Designing a minibinder for CO dehydrogenase/acetyl-CoA synthase complex subunit epsilon

Target, the bacterial epsilon subunit: MSVKDPSWLAQYLNSGKKVLIMAGALCDKTELGDKILLDYAADMAKKTGFPVAATGNTVNGLRARGIDTKKAWAVEMVNFMRYDWQHPISDTRPEVLVLIGYSPLMTANLASAVENAETVALGSRYVPEATYSLPDVTSFQQWQQELSELVQAL

Starting binder, 71 residues: MKKLKELIEFAKDKDNDKKEIEEKMEEVLEEFLEDDNIDDEDAILFYLLLLKFEGSPVADKILEKFLKKFR

Backbone model:
């Protein structure tokens, strides 16, 4: 249903829709082999030019990697997505939110709360509340492979 | 936040008084307003609970105050 492989997600994200990446606090804490999750969020932003909203130390980490990152609380962004959009990160409401670096529960809660946009969950656990989600993985190694394939195809 | 978790459990029981739930929401709001180190997950949980009471003058006012914390 909503489970999609990286190649499909890359085509979807490259379809011309207005995309915003929301990068949570786990990005700077989650090791994936010789990289961290933050590296994948940065690589996605770099390849696509999609704007990035982040919180916590993830903001600093992305900025250190040259990504123009706006500090924004998830609650604030969800509220703008549900009602009148007025955040300077984008002149109009994003049509797609990419969720990376939140716990599975937080990802599900964000996906459930967002209105007027499709959501893409890139965590290691399948999130049925999201419009599209990566599948459950059996290891962080497999998760790293999924994210690498996504970045490569973007 | 211990009071937020208690409120969420309290609000699940449909027999509990709406007015008492709203009083507990105000207590949770005060904790958020006094705390400089808010957990993003706790914030979204409180937000979702407030949305379930959308339309209540009390809950809507609490939501308005809560959102100003993040501006």
């Amino acid at each position: 249903m909503s489970v999609k492989d990286p190649s499909w997600l890359a085509q979807y994200l490259n379809s011309g829709k207005k995309v915003l990446i929301m990068a949570g606090a786990l990005c700077d804490k989650t090791e994936l082999g010789d990289k961290i999750l933050l590296d994948y969020a940065a690589d996605m932003a770099k390849k696509t030019g999609f704007p990035v909203a982040a919180t916590g130390n993830t903001v600093n980490g992305l900025r250190a990697r040259g990504i123009d990152t706006k500090k924004a609380w998830a609650v604030e962004m969800v509220n703008f997505m549900r009602y009148d959009w007025q955040h300077p990160i984008s002149d109009t409401r994003p049509e797609v939110l990419v969720l990376i670096g939140y716990s599975p529960l937080m990802t599900a809660n964000l996906a459930s709360a967002v209105e007027n946009a499709e959501t893409v969950a890139l965590g290691s656990r399948y999130v049925p509340e999201a419009t599209y989600s990566l599948p459950d993985v059996t290891s962080f190694q497999q998760w790293q492979q999924e994210l690498s394939e996504l970045v490569q195809a973007l | 936040m211990k009071k937020l978790k208690e409120l969420i459990e309290f609000a699940k029981d449909k027999d509990n008084d709406k007015k008492e739930i709203e009083e507990k929401m105000e207590e949770v709001l005060e904790e958020f307003l006094e705390d400089d180190n808010i957990d993003d997950e706790d914030a979204i949980l409180f937000y979702l609970l407030l949305l379930k009471f959308e339309g209540s003058p009390v809950a809507d006012k609490i939501l308005e105050k809560f959102l100003k914390k993040f501006r």

The target site is mostly helical. Hydrophobic Ala74, Val75, Val78, Met106, Leu110 and Ala113 lie alongside polar Glu76, Asn79, Arg82 and Asn109, while loops supply Thr55, Trp73, Tyr83, Tyr102 and Ser103. The binder faces it mainly with helices 3 and 4. Below, Thr55 and all residues numbered 73 or higher are the target's; the rest are the binder's.

All structures and binding effects here are computed rather than measured, and may be mistaken. Each round changes the working design, the best so far, and is compared with it.

Round 1. Q: What would you expect from Asp40→Trp, Glu41→Trp and Leu48→Lys? A: Expect much weaker binding. In helix 3, both acidic residues originally rest against target Met106, and Leu48 against Asn109 and Ala113. The variant cannot be placed reliably. Two bulky rings and a charge near a hydrophobic surface may all fit poorly.

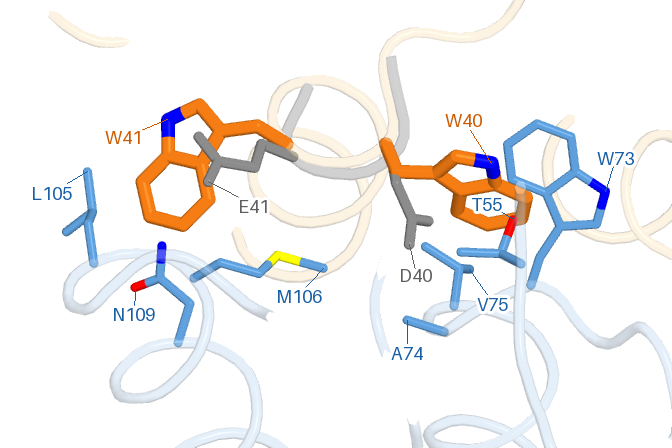
Asp40→Trp and Glu41→Trp overlaid on the earlier pose near target Trp73 and Met106, with old side chains gray, new ones orange and target residues blue. The close-ups each come from a single predicted structure, whose polar contacts are dashed; the text counts only contacts that most of the models share.

Round 2. Q: Do Glu41→Gly, Phe66→Met and Leu67→Val damage the interface? A: Yes, predicted binding suffers. Beforehand, Glu41 meets target Met106, while in helix 4 Phe66 grazes Val75 and Leu67 meets Asn79. No dependable pose emerges afterward. Glycine may destabilize helix 3, and valine may reach less far than leucine.

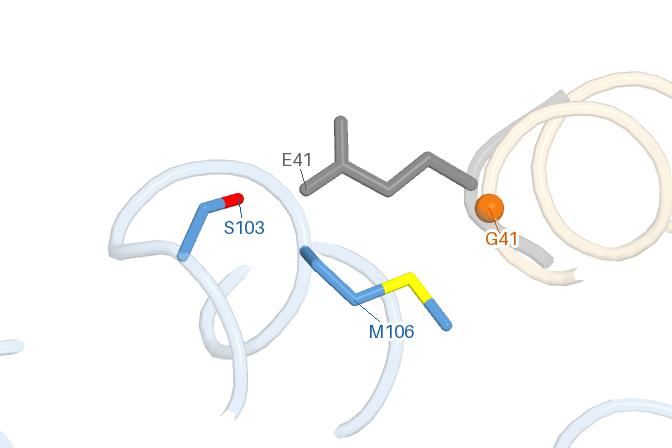
Glu41→Gly overlaid on the earlier pose near target Ser103 and Met106.

Round 3. Q: Does the Leu51→Ile variant hold the target more tightly? A: Seemingly yes, by prediction. This helix 3 position keeps target Arg82 and adds Ala113, suggesting that isoleucine's branching fits better between them. Elsewhere, Asp40 trades its Met106 contact for a hydrogen bond to Trp73. This becomes the working design.

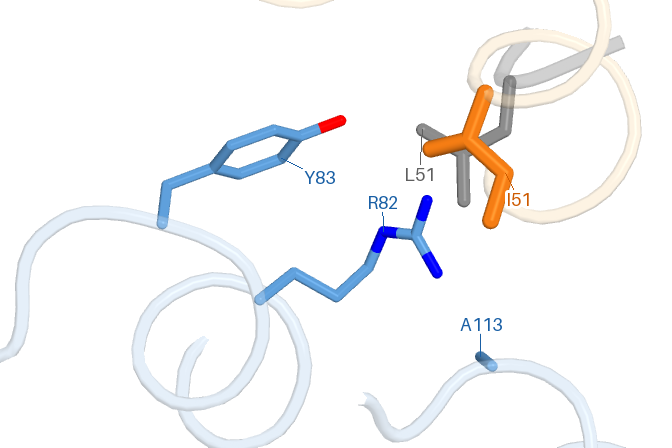
Leu51→Ile beside target Arg82, Tyr83 and Ala113.

Round 4. Q: Do Leu45→Ile and Tyr47→Phe impair binding? A: Yes, modelled binding is impaired. In helix 3, position 45 only brushes target Asn109 either way. Phe47 still lies against Val75, Asn79 and Arg82 but lacks the hydroxyl that hydrogen-bonds to Asn79. That loss is a plausible cause, though it is not isolated.

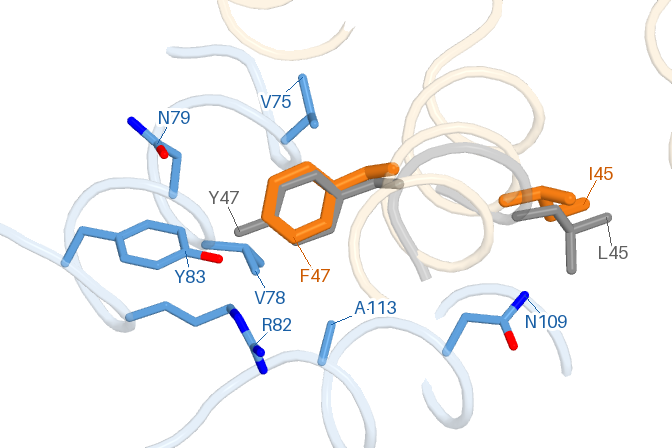
Tyr47→Phe and Leu45→Ile near target Val75, Asn79 and Asn109.

Round 5. Q: What would you expect from Leu67→Tyr? A: Expect far weaker binding. Leucine sits against target Asn79, whereas the tyrosine variant has no trustworthy pose. The larger, rigid ring probably crowds this part of the interface.

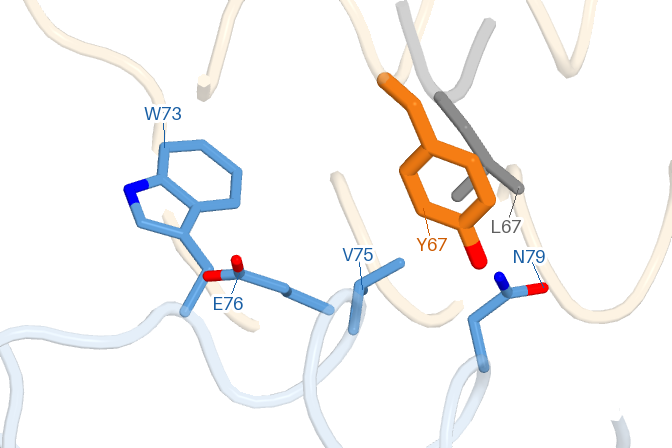
Leu67→Tyr near target Trp73, Glu76 and Asn79.

Round 6. Q: Can you tell whether Ile44→Val and Leu67→Lys damage the interface? A: Yes, binding is predicted to suffer. Val44 in helix 3 retains target Val75, Met106, Asn109 and Leu110, and Lys67 keeps Asn79 and adds Tyr83. These contacts do not explain the decline, though valine may fill the hydrophobic patch less completely.

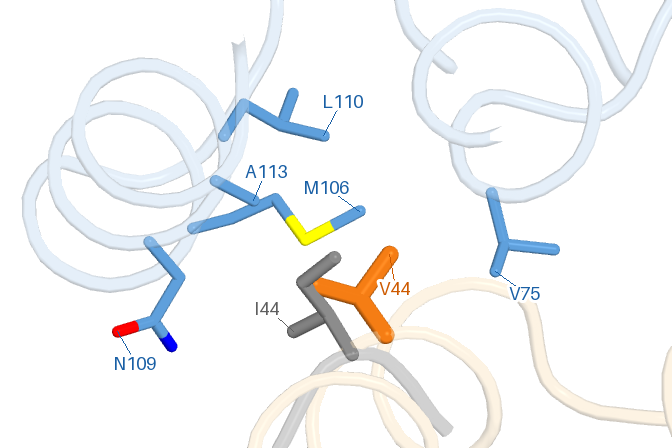
Ile44→Val among target Val75, Met106 and Leu110.

Round 7. Q: Does the variant with Tyr47→Phe, Leu48→Phe and Phe70→Asn hold on more tightly? A: Seemingly not; its predicted grip loosens greatly. Previously, Tyr47 hydrogen-bonds to target Asn79, Leu48 meets Asn109, Ser112 and Ala113, and Phe70 in helix 4 meets Trp73. With no reliable new pose, the missing hydroxyl, added bulk and lost hydrophobic ring all remain suspects.

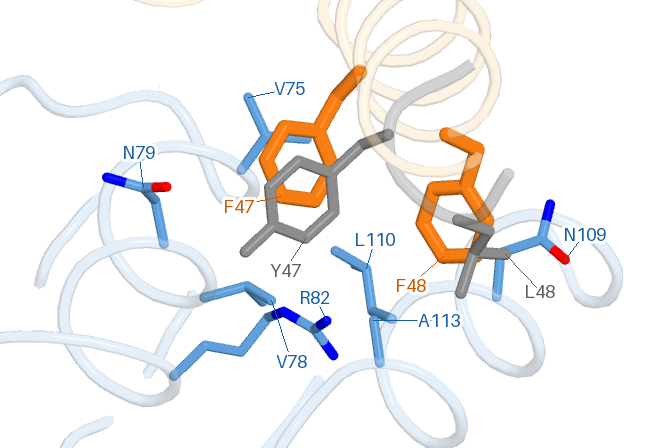
Tyr47→Phe and Leu48→Phe near target Asn79, Asn109 and Ala113.

Round 8. Q: Do Asp40→Glu and Ile44→Phe impair binding? A: No, they improve predicted binding. Where Asp40 hydrogen-bonds to target Trp73, the longer glutamate bonds to Thr55 and the Ala74 backbone. Phe44 keeps isoleucine's partners and adds Ala74, Val78 and Ala113. Longer polar reach and fuller hydrophobic packing may both help. Both changes enter the working design.

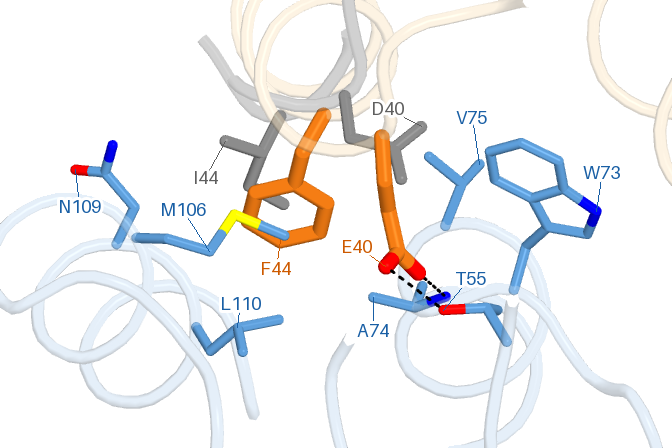
Ile44→Phe and Asp40→Glu near target Thr55, Ala74 and Val75.

Round 9. Q: What would you expect from Leu63→Arg? A: Expect roughly unchanged binding. Leu63 in helix 4 has no lasting target contact; arginine hydrogen-bonds to Asn79 and touches Tyr83. The cost of immobilizing a flexible, hydrated side chain may cancel the gain. Leu63 stays.

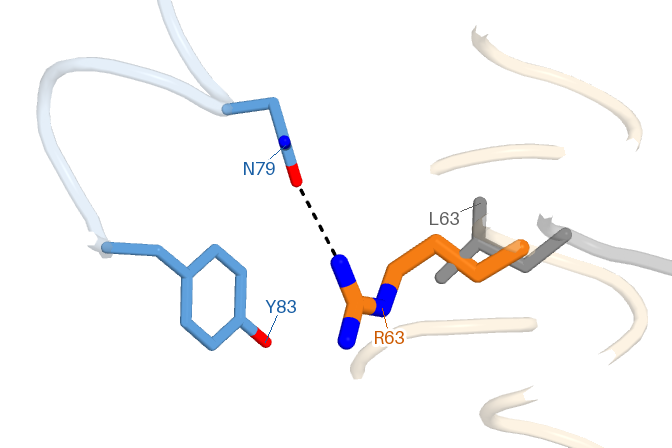
Leu63→Arg beside target Asn79 and Tyr83.

Round 10. Q: Do Asp13→Asn, Phe70→Leu and Arg71→Gln damage the interface? A: No, they benefit computed binding. Leu70 keeps target Trp73 and Val75 and adds a hydrogen bond from its own backbone to Trp73, perhaps because a smaller side chain lets it settle closer. In the loops, position 13 stays off the target and Gln71 newly grazes Glu76. Credit cannot be divided, and all three are kept.

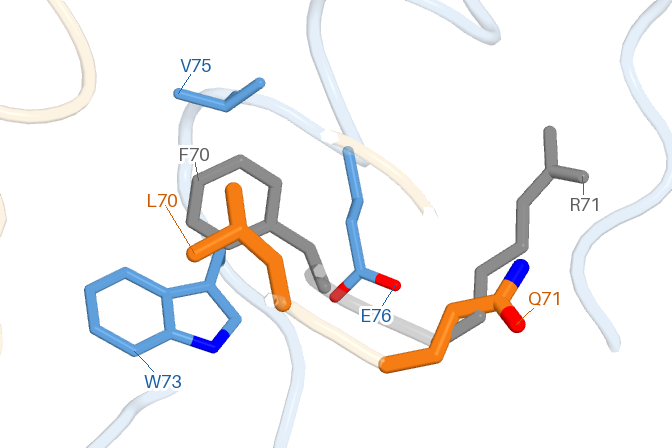
Phe70→Leu and Arg71→Gln near target Trp73, Val75 and Glu76.

Round 11. Q: Does the variant with Lys24→Leu, Phe44→Ile and Ile62→Thr hold on more tightly? A: Seemingly not; its modelled grip loosens. Position 44 gives up target Ala74 and Val78. Positions 24 in helix 2 and 62 in helix 4 have no steady target contact before or after, though they could affect the fold.

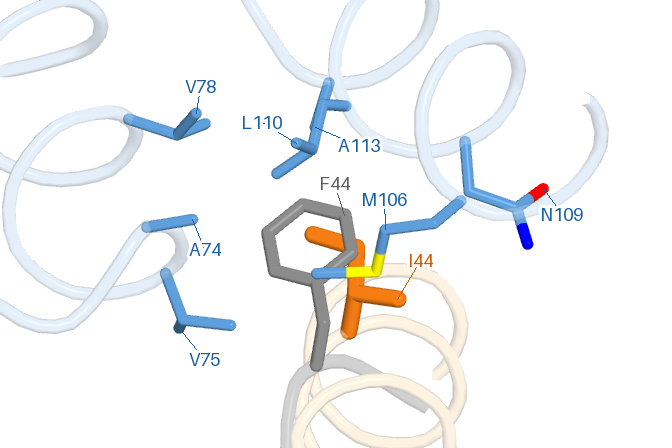
Phe44→Ile among target Ala74, Val75 and Val78.

Round 12. Q: Does Phe44→Ile alone impair binding? A: Yes, predicted binding is impaired. Target Ala74 and Val78 are lost again, so this change could account for round 11. With its present neighbors, the ring appears to fill the patch better.

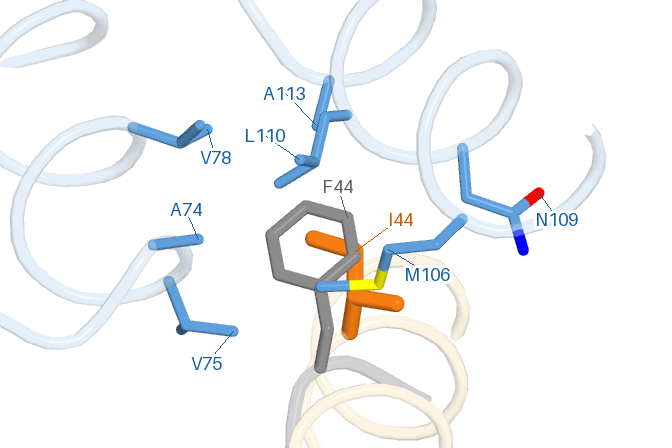
Phe44→Ile near target Ala74, Val78 and Leu110.

Round 13. Q: What would you expect from Val28→Ala? A: Expect weaker binding. Neither side chain at this helix 2 position steadily touches the target, so direct contacts offer no explanation. Alanine may loosen the binder's internal packing; at the interface, Tyr47 loses Val78 while Phe44 gains Ala113.

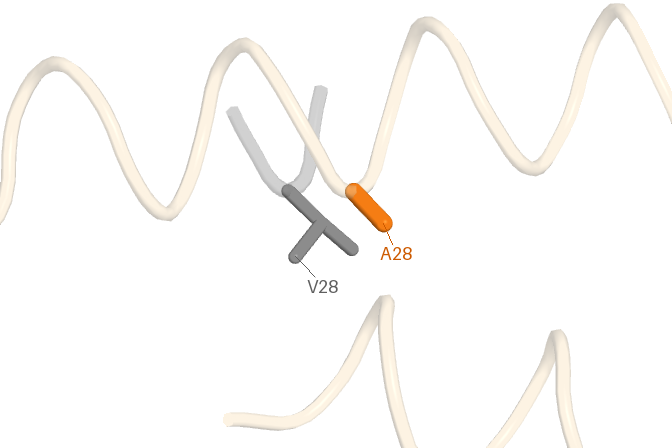
Val28→Ala, with no target residue close enough to draw.

Round 14. Q: Do Phe44→Ile and Leu48→Val damage the interface? A: No, they benefit predicted binding. Ile44 gives up target Ala74, Val78 and Asn109 but gains Tyr102, and Val48 retains Asn109. Nearby, Glu40 reaches Tyr102, Leu45 reaches Met106 and Ile51 reaches Ala113. Only Val48 distinguishes this variant from round 12, so it turns a loss into a gain, perhaps by letting helix 3 reseat. Both changes are carried forward.

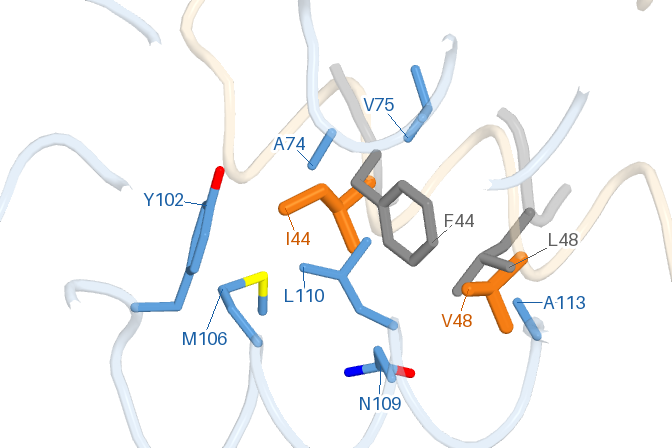
Phe44→Ile and Leu48→Val near target Tyr102, Met106 and Asn109.

Round 15. Q: Does the variant with Ile44→Tyr and Val48→Asn hold on more tightly? A: Seemingly not; its predicted grip loosens sharply. Ile44 lies among target Val75, Tyr102, Met106 and Leu110, and Val48 against Asn109, but their replacements cannot be positioned with confidence. Burying two polar groups on this largely hydrophobic surface is probably costly.

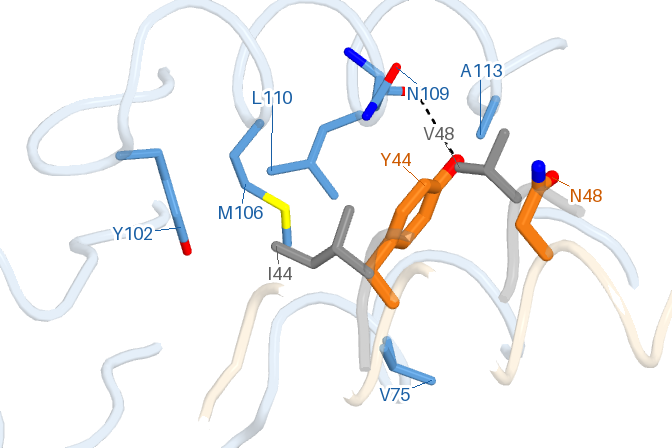
Ile44→Tyr and Val48→Asn near target Val75, Asn109 and Leu110.

Round 16. Q: Do Ile38→Tyr and Tyr47→Leu impair binding? A: Yes, computed binding is severely impaired. Loop residue Ile38 rests on target Trp73, and Tyr47 spans Val75, Val78, Asn79 and Arg82. The variant's pose is uncertain. Leucine offers neither the ring nor the hydrogen bond to Asn79, but extra bulk at 38 may also matter.

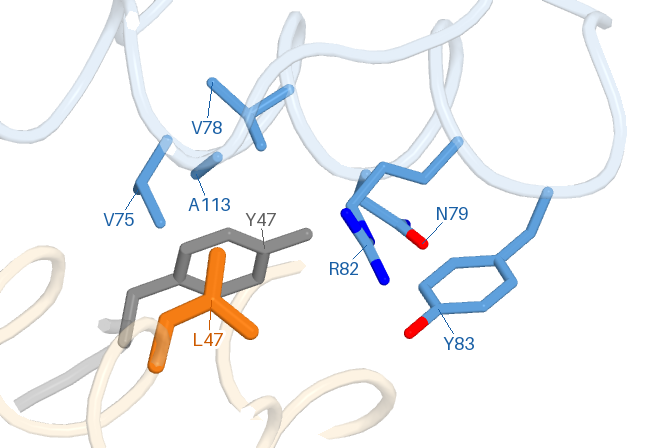
Tyr47→Leu near target Val78, Asn79 and Arg82.

Round 17. Q: What would you expect from Ile44→Val? A: Expect weaker binding. Valine keeps target Val75, Met106 and Leu110 but loses Tyr102, as does Glu40. One carbon smaller, it seems to underfill the patch.

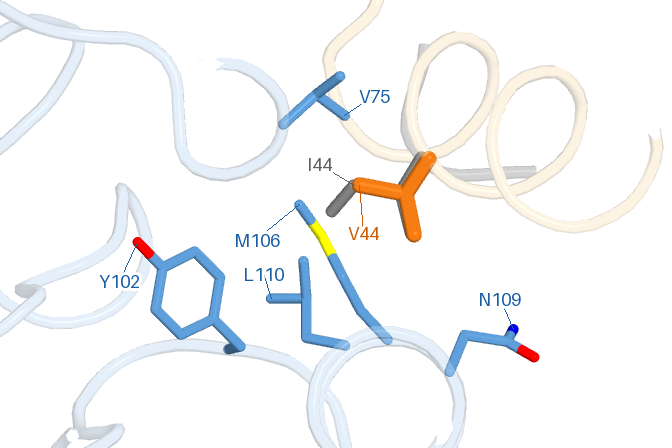
Ile44→Val near target Val75, Tyr102 and Met106.

Round 18. Q: Does Glu54→Leu damage the interface? A: Yes, predicted binding suffers greatly. This loop glutamate forms a salt bridge with target Arg82 and a hydrogen bond with Tyr83. Leucine can make neither and merely skims Tyr83, which suggests that these polar links anchor this end of the site.

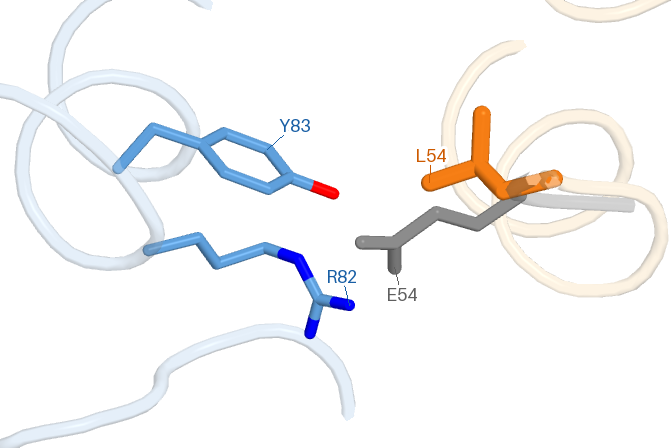
Glu54→Leu beside target Arg82 and Tyr83.

Round 19. Q: Does the variant with Glu40→His and Leu67→Thr hold on more tightly? A: Seemingly not; its modelled grip is far looser. His40 still touches target Thr55 and Trp73 but loses Tyr102 and the hydrogen bonds to Thr55 and the Ala74 backbone. Thr67 keeps Asn79, while Leu70's backbone bond to Trp73 disappears. The lost bonds probably matter, though neither change is isolated.

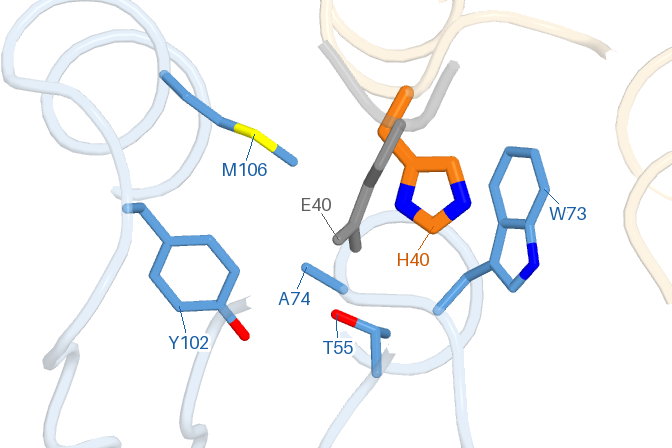
Glu40→His near target Thr55, Trp73 and Ala74.

The best design comes from round 14 and is predicted to bind far better than the start. It carries Asp13→Asn, Asp40→Glu, Leu48→Val, Leu51→Ile, Phe70→Leu and Arg71→Gln, with position 44 back at isoleucine.

Final binder: MKKLKELIEFAKNKDNDKKEIEEKMEEVLEEFLEDDNIDEEDAILFYVLLIKFEGSPVADKILEKFLKKLQ

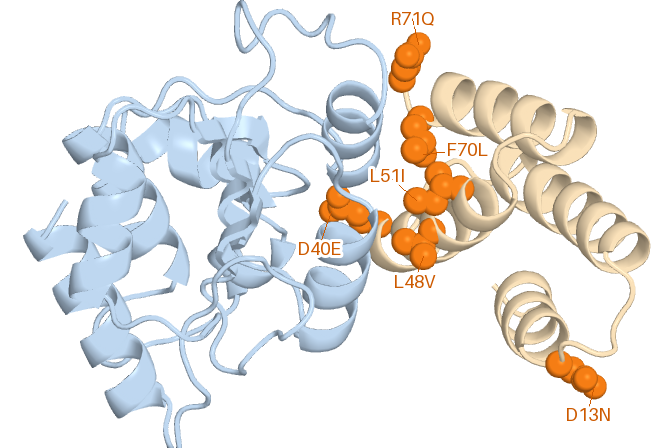
The final complex, with the target pale blue, the binder pale orange and side chains that differ from the start as orange spheres.

The predictions favor a hydrophobic center on binder helix 3, with polar anchors at both ends. In the center, Ile44 paired with a small Val48 covers target Val75, Tyr102, Met106 and Leu110; Phe44 is preferred when position 48 is leucine. Tyr47 offers a ring for packing and a hydroxyl for target Asn79, and branched Ile51 fits between Arg82 and Ala113. At the ends, Glu40 bonds to target Thr55 and the Ala74 backbone, and Glu54 to Arg82 and Tyr83. On helix 4, the favored design has leucines at 67 and 70, against target Asn79 and Trp73.

The predictions argue against valine at 44, tyrosine at 67, leucine at 54 and trimming Val28 to alanine, even though it lies off the interface. Less certainly, since these changes come in combinations, they also discourage polar side chains at 44 and 48 and replacing Glu40 or Tyr47.